Scientist: The target is a bacterial S-adenosylmethionine decarboxylase proenzyme, and the binder is a nanobody; both are numbered sequentially along the chains shown.
Target sequence: MSFAGTHLLIDLSGAENLDDLPAIETALKEAALAGGATILNSDLHHFEPNGGVSGVVILAESHITIHTWPEKGFAALDVFMCGECDPYKSIPVLKRAFKPTAIQVSESRRGLQV
Starting nanobody: QVQLQESGGGLVQAGGSLRLSCTYSGQTGSVFAMGWFRQAPGKERETVATIMKYSGSTQYADAVKGRFTISRDNAKDTVYLEMNSLKPEDTAVYYCASMEYIGRRIIPVNWGQGTQVTVSS

Backbone model:
């Protein structure tokens, strides 16, 4: 492999379900499984009511992170996966869970010179 | 807690069809999948079909592939099992369950009370 992993930065706009911590954790874990990843642990923090969620799901193949702004209908995620995993397969799960009206995805291939 | 209620069971002749329904409610945030399970007299409860919460991916027991279809209507908070080409060996109590990701497995956590399906030859 000519690089270590694929890293997606994902912006969700006009999104829903951004303050429901159990639902957010479930969505991130299903997104990880859809990419073929192995979940090791998760740690998510819910701020005060309607204050959003910030957190991480740790994978054997790297991680998924999220920070939500329920008042803006906005969530920023990153999905980083190495090996045989495909982080693009996470996107349909995230779309179904958060129902955004717009999505923006940026890709970086990490470790090109390793 | 997730509350589940099955309906649609009954007596049907071999080769016939039934549709089971399962309505669910409550704290569904941690639900990963919904499933149909069955238990015949003297046998252990077995998985029949599962459907993932967001992707909608399905899995079926070998004995029912091609004959049964699991589906979900999110607007009605309802999961269905369409059962076609029924055989006497499909006779069982059918249970709906909500499933969660625990211990790196997706396992049933909450169960309905069950609905009897009887297939006569």
């Amino acid at each position: 492999m000519s690089f270590a992993g694929t890293h997606l930065l994902i912006d969700l706009s006009g999104a829903e379900n951004l303050d429901d911590l159990p639902a957010i954790e479930t969505a991130l874990k299903e997104a990880a499984l859809a990419g073929g990843a192995t979940i090791l642990n998760s740690d998510l923090h819910h701020f005060e009511p309607n204050g959003g969620v910030s957190g991480v799901v740790i994978l054997a193949e790297s991680h998924i992170t999220i920070h939500t702004w329920p008042e803006k209908g906005f969530a920023a995620l990153d999905v980083f996966m190495c090996g045989e995993c495909d982080p693009y397969k996470s996107i349909p799960v995230l779309k179904r869970a958060f129902k955004p009206t717009a999505i923006q995805v940026s890709e970086s291939r990490r470790g090109l010179q390793v | 807690q997730v509350q589940l209620q099955e309906s649609g069971g009954g007596l049907v002749q071999a080769g016939g069809s039934l549709r089971l329904s399962c309505t669910y409610s409550g704290q569904t945030g941690s639900v990963f999948a919904m499933g149909w399970f069955r238990q015949a007299p003297g046998k252990e409860r077995e998985t029949v079909a599962t459907i993932m919460k967001y992707s909608g991916s399905t899995q079926y027991a070998d004995a029912v592939k091609g004959r049964f279809t699991i589906s979900r209507d999110n607007a009605k908070d309802t999961v269905y099992l369409e059962m076609n080409s029924l055989k006497p060996e499909d006779t069982a109590v059918y249970y709906c369950a909500s499933m969660e990701y625990i211990g790196r497995r997706i396992i049933p956590v909450n169960w309905g009370q069950g609905t009897q399906v009887t297939v006569s030859s």
Structures and binding outcomes here are all computed, not measured, so experiments could disagree with them. Consider p.Lys53Arg, in the second CDR loop. Is it predicted to raise, lower or preserve binding to the target?

Colleague: It is predicted to raise it, so Arg53 joins the current lead. The contacts don't show why. Lys53 only grazes the target's Thr26 and Glu30, and Arg53 does the same. The positive charge near the acidic Glu30 is kept too, so the gain has no visible source.

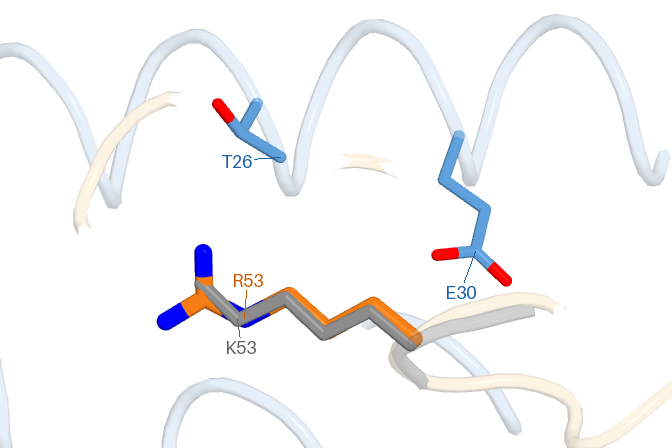
p.Lys53Arg with the old side chain in gray, the new one in orange and the target's Thr26 and Glu30 in blue. Dashes in these pictures mark polar contacts in a single prediction; the description keeps to bonds found in a majority of the models.

Scientist: Next is p.Val31Ile, in the first CDR loop. Is complex formation with the target favoured or disfavoured by this swap?

Colleague: Neither; predicted binding is about the same, and the current lead stays as it was. Val31 makes only slight contact with the target's Thr26, and so does Ile31. One small greasy side chain replaces another where little is touched, which probably explains the flat result.

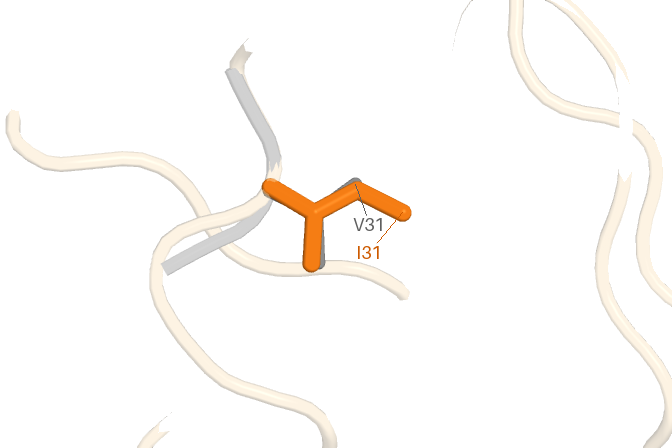
p.Val31Ile, with no target residue close enough to be drawn.

Scientist: One position earlier in that loop is p.Ser30Tyr. Does it make this nanobody a weaker binder of the target?

Colleague: No, a stronger one by prediction, and Tyr30 is carried forward. Ser30 only skims the target's Pro22 and Thr26, whereas Tyr30 lies firmly against Pro22. The likely reason is size and aromaticity: a tyrosine ring offers a proline far more surface than a serine can.

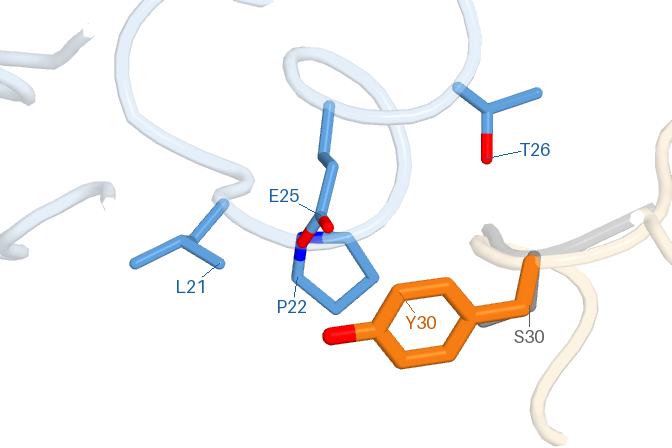
p.Ser30Tyr beside the target's Leu21, Pro22, Glu25 and Thr26.

Scientist: Now p.Phe32Arg, still in the first CDR loop. Would you expect it to help the nanobody engage the target?

Colleague: No, it should hinder engagement badly; the mutant is predicted to be far worse and is dropped. In the current lead, Phe32 sits against the target's Thr26, Lys29, Glu30 and Leu33. With Arg32 the model finds no binding arrangement it can trust, so there are no new contacts to read. My inference is that a charged side chain suits a spot next to Leu33 poorly, and Lys29 carries the same charge.

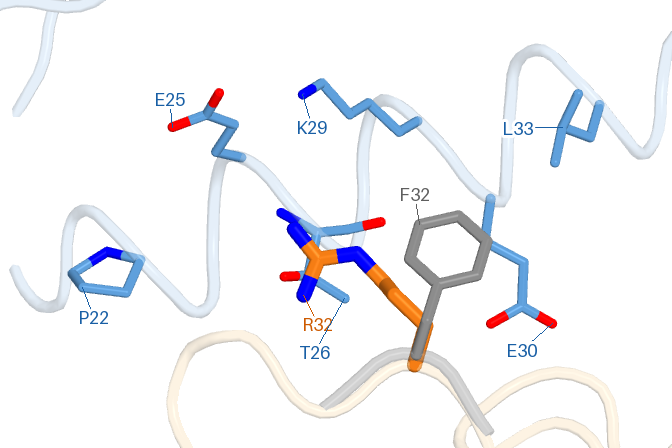
p.Phe32Arg laid onto the earlier design's pose, near the target's Pro22, Glu25, Thr26, Lys29, Glu30 and Leu33.

Scientist: Moving to the third CDR loop, consider p.Tyr101Glu. Does it raise, lower or preserve predicted binding?

Colleague: It lowers it, so Tyr101 stays. Tyr101 covers the target's Leu33 and Ile39. Glu101 leaves both and forms a salt bridge with the target's Lys29 instead. The new charge pair apparently doesn't repay the loss of contact with two greasy residues.

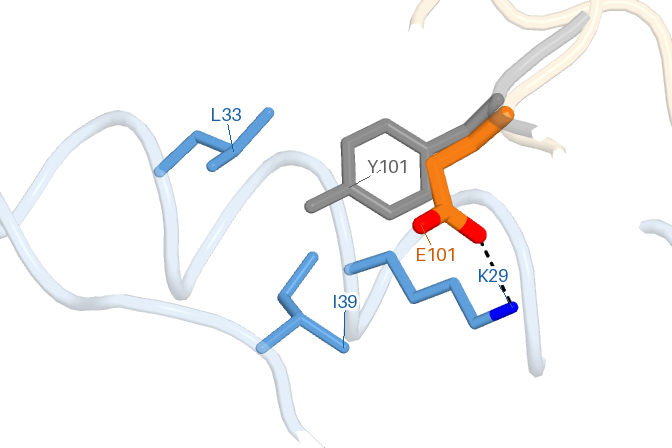
p.Tyr101Glu near the target's Lys29, Leu33 and Ile39.

Scientist: What about a double mutant in the second CDR loop, p.Tyr54Asp + p.Ser55Asn? Is complex formation favoured or disfavoured?

Colleague: Strongly disfavoured, by prediction, and neither swap is kept. Tyr54 lies across the target's Thr26, Ala27, Glu30, Arg96 and Ala97, and its backbone hydrogen-bonds to Glu30 and Arg96. Ser55 also bonds to both through its backbone, and to Glu30 once more. In the mutant, no reliable placement on the target remains. Putting an acid near Glu30 invites repulsion, which may contribute, but the two swaps can't be separated here.

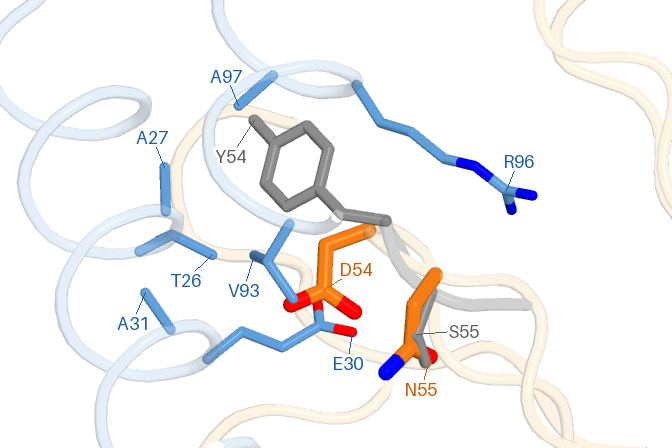
p.Tyr54Asp + p.Ser55Asn laid onto the earlier design's pose, near the target's Thr26, Ala27, Glu30, Ala31, Val93, Arg96 and Ala97.

Scientist: Back to position 32, with a gentler change: p.Phe32Tyr. Does that make the nanobody a weaker binder?

Colleague: Yes, far weaker by prediction, so Phe32 remains. Tyr32 still rests on the target's Thr26 and Lys29 but loses Glu30 and Leu33. Elsewhere, Tyr30 gains contact with Glu25, while the Arg104 side chain loses its hydrogen bond to the backbone of Ile39. The ring is still there, so the added polar hydroxyl is the likely problem beside Leu33.

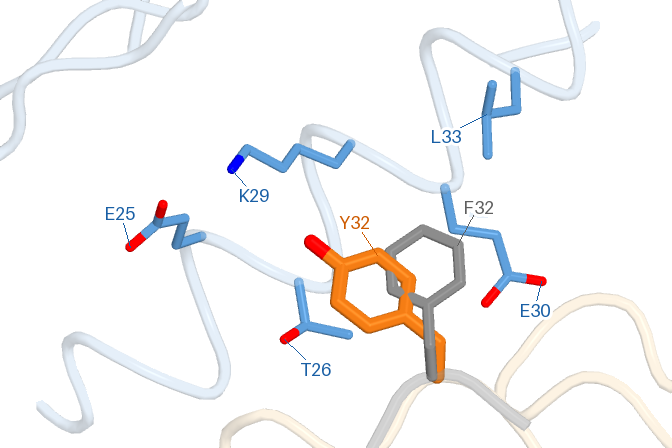
p.Phe32Tyr near the target's Glu25, Thr26, Lys29, Glu30 and Leu33.

Scientist: And p.Tyr30Asn, at the position that became tyrosine earlier? Would you expect it to help engagement?

Colleague: No, it should hinder it; predicted binding is worse, and Tyr30 stays. Asn30 merely brushes the target's Pro22 and Thr26, where Tyr30 had packed on Pro22. Arg104 also loses its bond to the Ile39 backbone. The simplest inference is that asparagine is too small and too polar to replace the aromatic surface against Pro22.

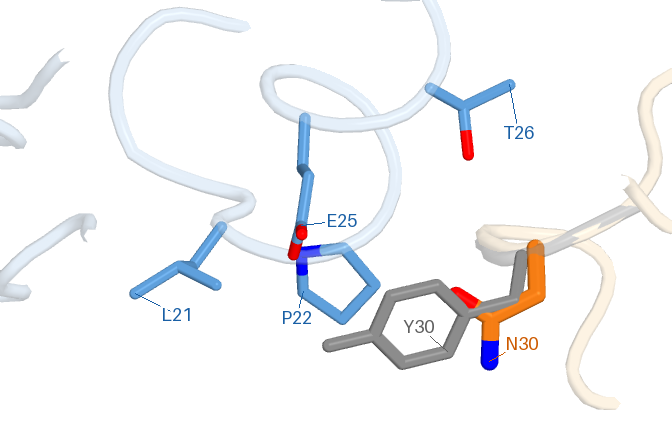
p.Tyr30Asn near the target's Leu21, Pro22, Glu25 and Thr26.

Scientist: Consider p.Phe32Tyr again, now paired with p.Gly56Leu in the second CDR loop. Does the pair raise, lower or preserve predicted binding?

Colleague: It lowers it greatly, and the current lead is unchanged. Tyr32 again keeps the target's Thr26 and Lys29 but not Glu30 or Leu33. Leu56 does gain packing on Arg96, which Gly56 barely reaches, and Tyr30 picks up Glu25. Against that, Tyr54 gives up Thr26, and Arg104 its bond to Ile39. Since p.Phe32Tyr alone is already predicted to be far worse, it probably accounts for much of this. What Leu56 does by itself stays unknown.

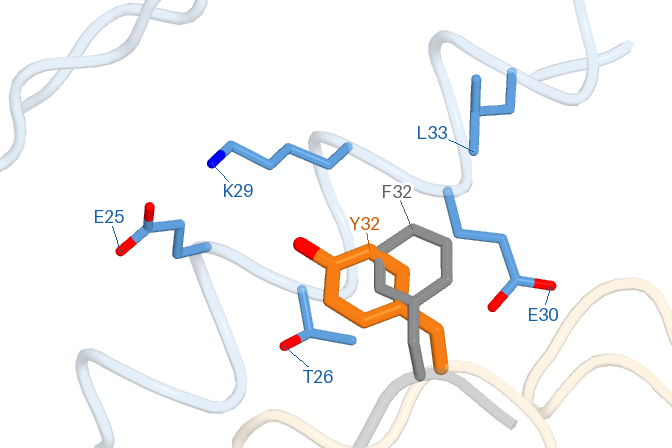
p.Phe32Tyr from the double mutant, near the target's Glu25, Thr26, Lys29, Glu30 and Leu33.

Scientist: Another pair in the second CDR loop: p.Tyr54Trp + p.Ser57Val. Is complex formation favoured or disfavoured?

Colleague: Favoured, according to the predictions, and both swaps enter the current lead. Trp54 keeps the target's Thr26, Ala27, Glu30 and Ala97, adds Ala23 and gains a hydrogen bond to Thr26. It gives up Arg96, including the backbone bond there. Tyr30 now packs on and hydrogen-bonds to Glu25, though Gly29 loses its backbone bond to Thr26. Position 57 has no steady contact with the target before or after. Tryptophan's larger aromatic surface is a plausible source of the gain, but the swaps were not tested apart.

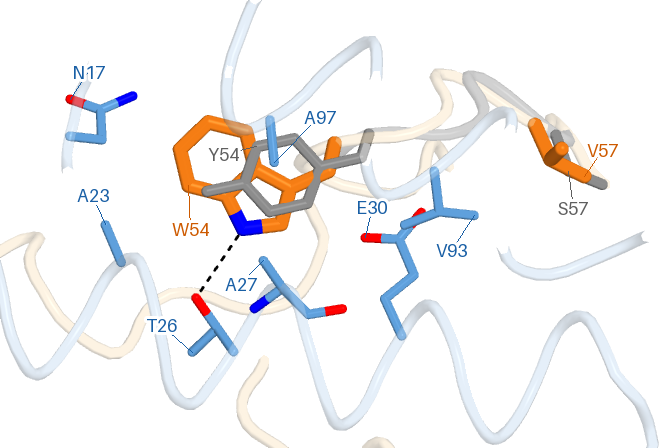
p.Tyr54Trp + p.Ser57Val near the target's Asn17, Ala23, Thr26, Ala27, Glu30, Val93 and Ala97.

Scientist: With Trp54 in place, does p.Gly29Arg in the first CDR loop make this a weaker binder?

Colleague: Yes, weaker by prediction, so Gly29 is kept. Gly29 lightly touches the target's Pro22, Ala23 and Thr26. Arg29 packs on Pro22, and Arg53 gains a hydrogen bond to Thr26, but Tyr30 loses both its packing on Glu25 and its hydrogen bond there. Perhaps the bulky arginine crowds its neighbour Tyr30 out of a better contact.

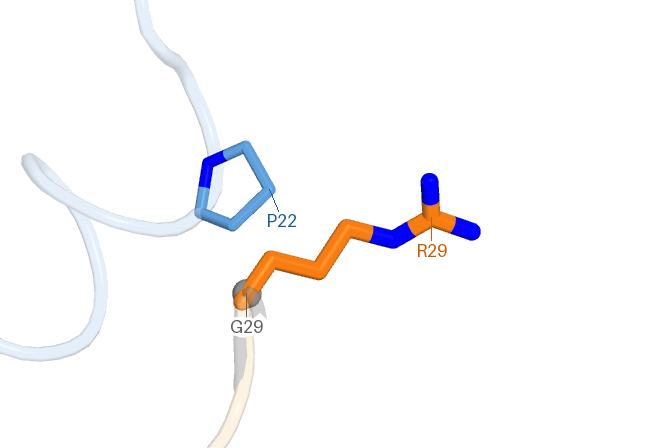
p.Gly29Arg near the target's Pro22.

Scientist: Now a pair spanning two loops, p.Ser55Asn + p.Arg104Trp. Would you expect it to help engagement?

Colleague: No, it should hinder it severely; the mutant is predicted to be far worse and is set aside. The contacts don't explain this. Asn55 keeps Ser55's hydrogen bonds to the target's Glu30 and Arg96 and adds packing on Glu30 and Val93. Trp104, like Arg104, packs on Leu40 and bonds to the Ile39 backbone. Arg53 even gains a bond to Thr26. One visible difference is the positive charge lost at 104, but nothing shows which swap does the damage.

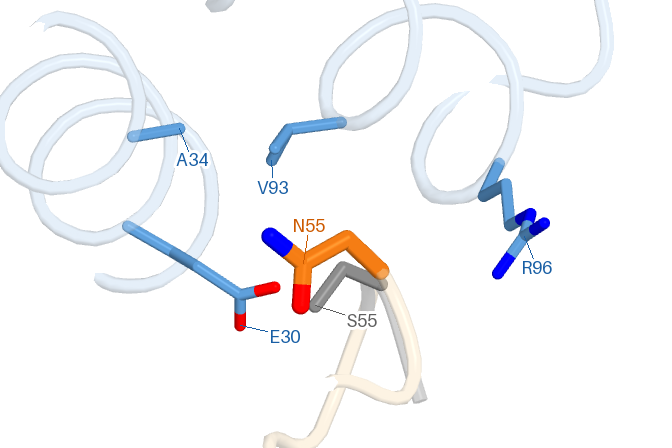
p.Ser55Asn from the double mutant, near the target's Glu30, Ala34, Val93 and Arg96.

Scientist: Consider p.Gly56Asp, which puts an acid near the target's Arg96. Does it raise, lower or preserve predicted binding?

Colleague: It lowers it by a large margin, and Gly56 stays. Asp56 does form a salt bridge with Arg96, where Gly56 only brushes Glu30. But Trp54 turns towards Arg96 and loses Ala23, while Tyr30 loses its contacts with Glu25. Gly29 regains its backbone bond to Thr26, which doesn't compensate. The new salt bridge seems to cost more in displaced aromatic contacts than it brings.

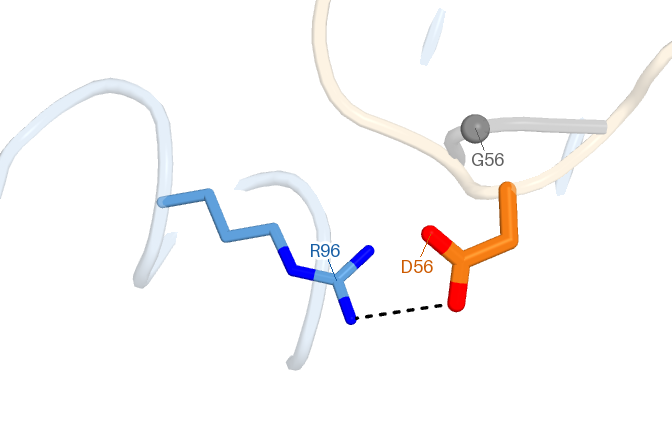
p.Gly56Asp near the target's Arg96, with the old binder laid onto the new pose.

Scientist: What of p.Met52Arg + p.Trp54Glu, both in the second CDR loop? Favoured or disfavoured?

Colleague: Strongly disfavoured in the predictions, and neither is carried forward. Met52 packs on the target's Glu30, and Trp54 spans Ala23, Thr26, Ala27, Glu30 and Ala97. After the swaps the modelled complex has no dependable arrangement. Glu54 would bring negative charge towards Glu30 in place of a broad aromatic, a likely handicap, though the part played by Arg52 can't be isolated.

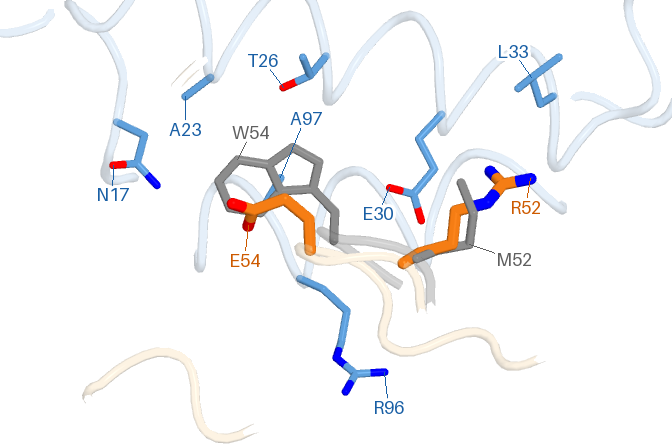
p.Met52Arg + p.Trp54Glu laid onto the earlier design's pose, near the target's Asn17, Ala23, Thr26, Glu30, Leu33, Arg96 and Ala97.

Scientist: And p.Trp54Leu + p.Arg104Trp? Does this double mutant bind more weakly?

Colleague: Yes, far more weakly by prediction, and the current lead holds. Again no trustworthy pose survives, so the contacts of Trp54, and those of Arg104 with Leu40 and the Ile39 backbone, can't be assumed. Leucine is greasy but smaller than tryptophan and not aromatic, which may matter. Trp104 is a second suspect, having also been present in the failed pair with Asn55.

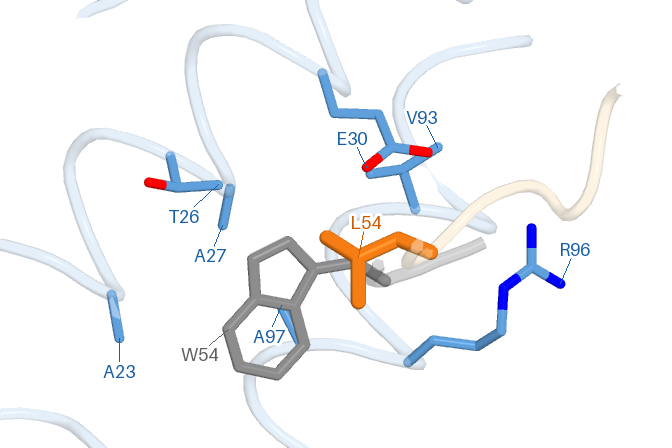
p.Trp54Leu from the double mutant, near the target's Ala23, Thr26, Ala27, Glu30, Val93, Arg96 and Ala97.

Scientist: Would you expect p.Phe32Leu + p.Ile106Met, in the first and third CDR loops, to help engagement?

Colleague: No, engagement seems unaffected; predicted binding is about the same, so the current lead is not replaced. Leu32 keeps the target's Thr26, Lys29 and Glu30 but loses Leu33, which Met106 now packs on. Arg53 gains a bond to Thr26 and the Tyr101 side chain one to the Ile39 backbone, while Tyr30 loses its bond to Glu25. The greasy contact with Leu33 is handed from one residue to another, which may be why the total holds steady.

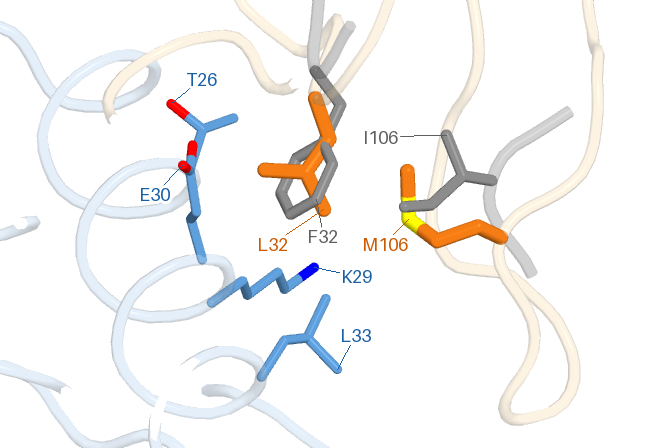
p.Phe32Leu + p.Ile106Met near the target's Thr26, Lys29, Glu30 and Leu33.

Scientist: Consider p.Tyr30Arg, a positive charge near the target's Glu25. Does it raise, lower or preserve predicted binding?

Colleague: It lowers it greatly, and Tyr30 stays. Arg30 only skims Pro22 and Thr26 and makes no contact with Glu25, which Tyr30 both packs on and bonds to. Trp54 also shifts, losing Ala23, Ala27 and its bond to Thr26 while gaining Arg96. Opposite charge alone evidently doesn't replace the tyrosine ring here.

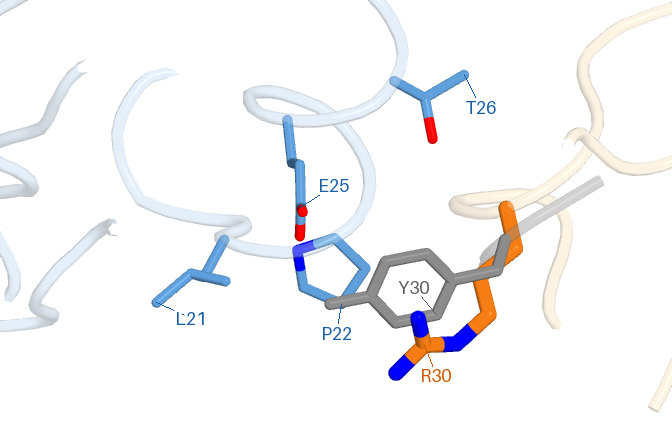
p.Tyr30Arg near the target's Leu21, Pro22, Glu25 and Thr26.

Scientist: So which design finishes as the overall best?

Colleague: The one carrying p.Ser30Tyr, p.Lys53Arg, p.Tyr54Trp and p.Ser57Val, which is predicted to bind far better than the start.
Final nanobody: QVQLQESGGGLVQAGGSLRLSCTYSGQTGYVFAMGWFRQAPGKERETVATIMRWSGVTQYADAVKGRFTISRDNAKDTVYLEMNSLKPEDTAVYYCASMEYIGRRIIPVNWGQGTQVTVSS

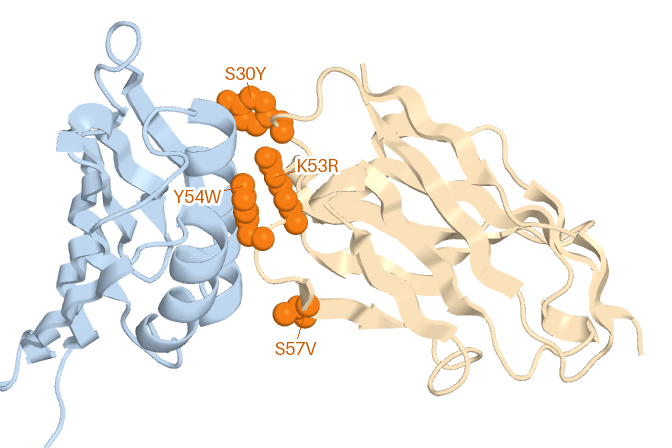
The whole final complex, with the target in pale blue, the nanobody in pale orange and the side chains that differ from the start as orange spheres.

Scientist: What does this target want from a binder, then?

Colleague: The predictions favor greasy and aromatic side chains laid along the target's helix from Pro22 to Leu33. Position 30 wants tyrosine, against Pro22 and Glu25; serine, asparagine and arginine all do worse. Position 32 wants a nonpolar side chain: phenylalanine serves well, leucine holds level when paired with Met106, and tyrosine and arginine fail. Position 54 favors a broad aromatic, with tryptophan apparently ahead of tyrosine, though every swap there came with a partner. Position 101 wants tyrosine over Leu33 and Ile39.

Around these, keep glycine at 29, and at 56 avoid aspartate. Met52, Ser55 and Arg104 are safest left alone, since they make useful contacts and the pairs that changed them fared badly, though none was tested singly. Arginine is preferred at 53 for reasons the contacts don't reveal, and 31 tolerates valine or isoleucine. Above all, be wary of trading greasy contact for charge: the new salt bridges to Lys29 and Arg96 both came with weaker predicted binding.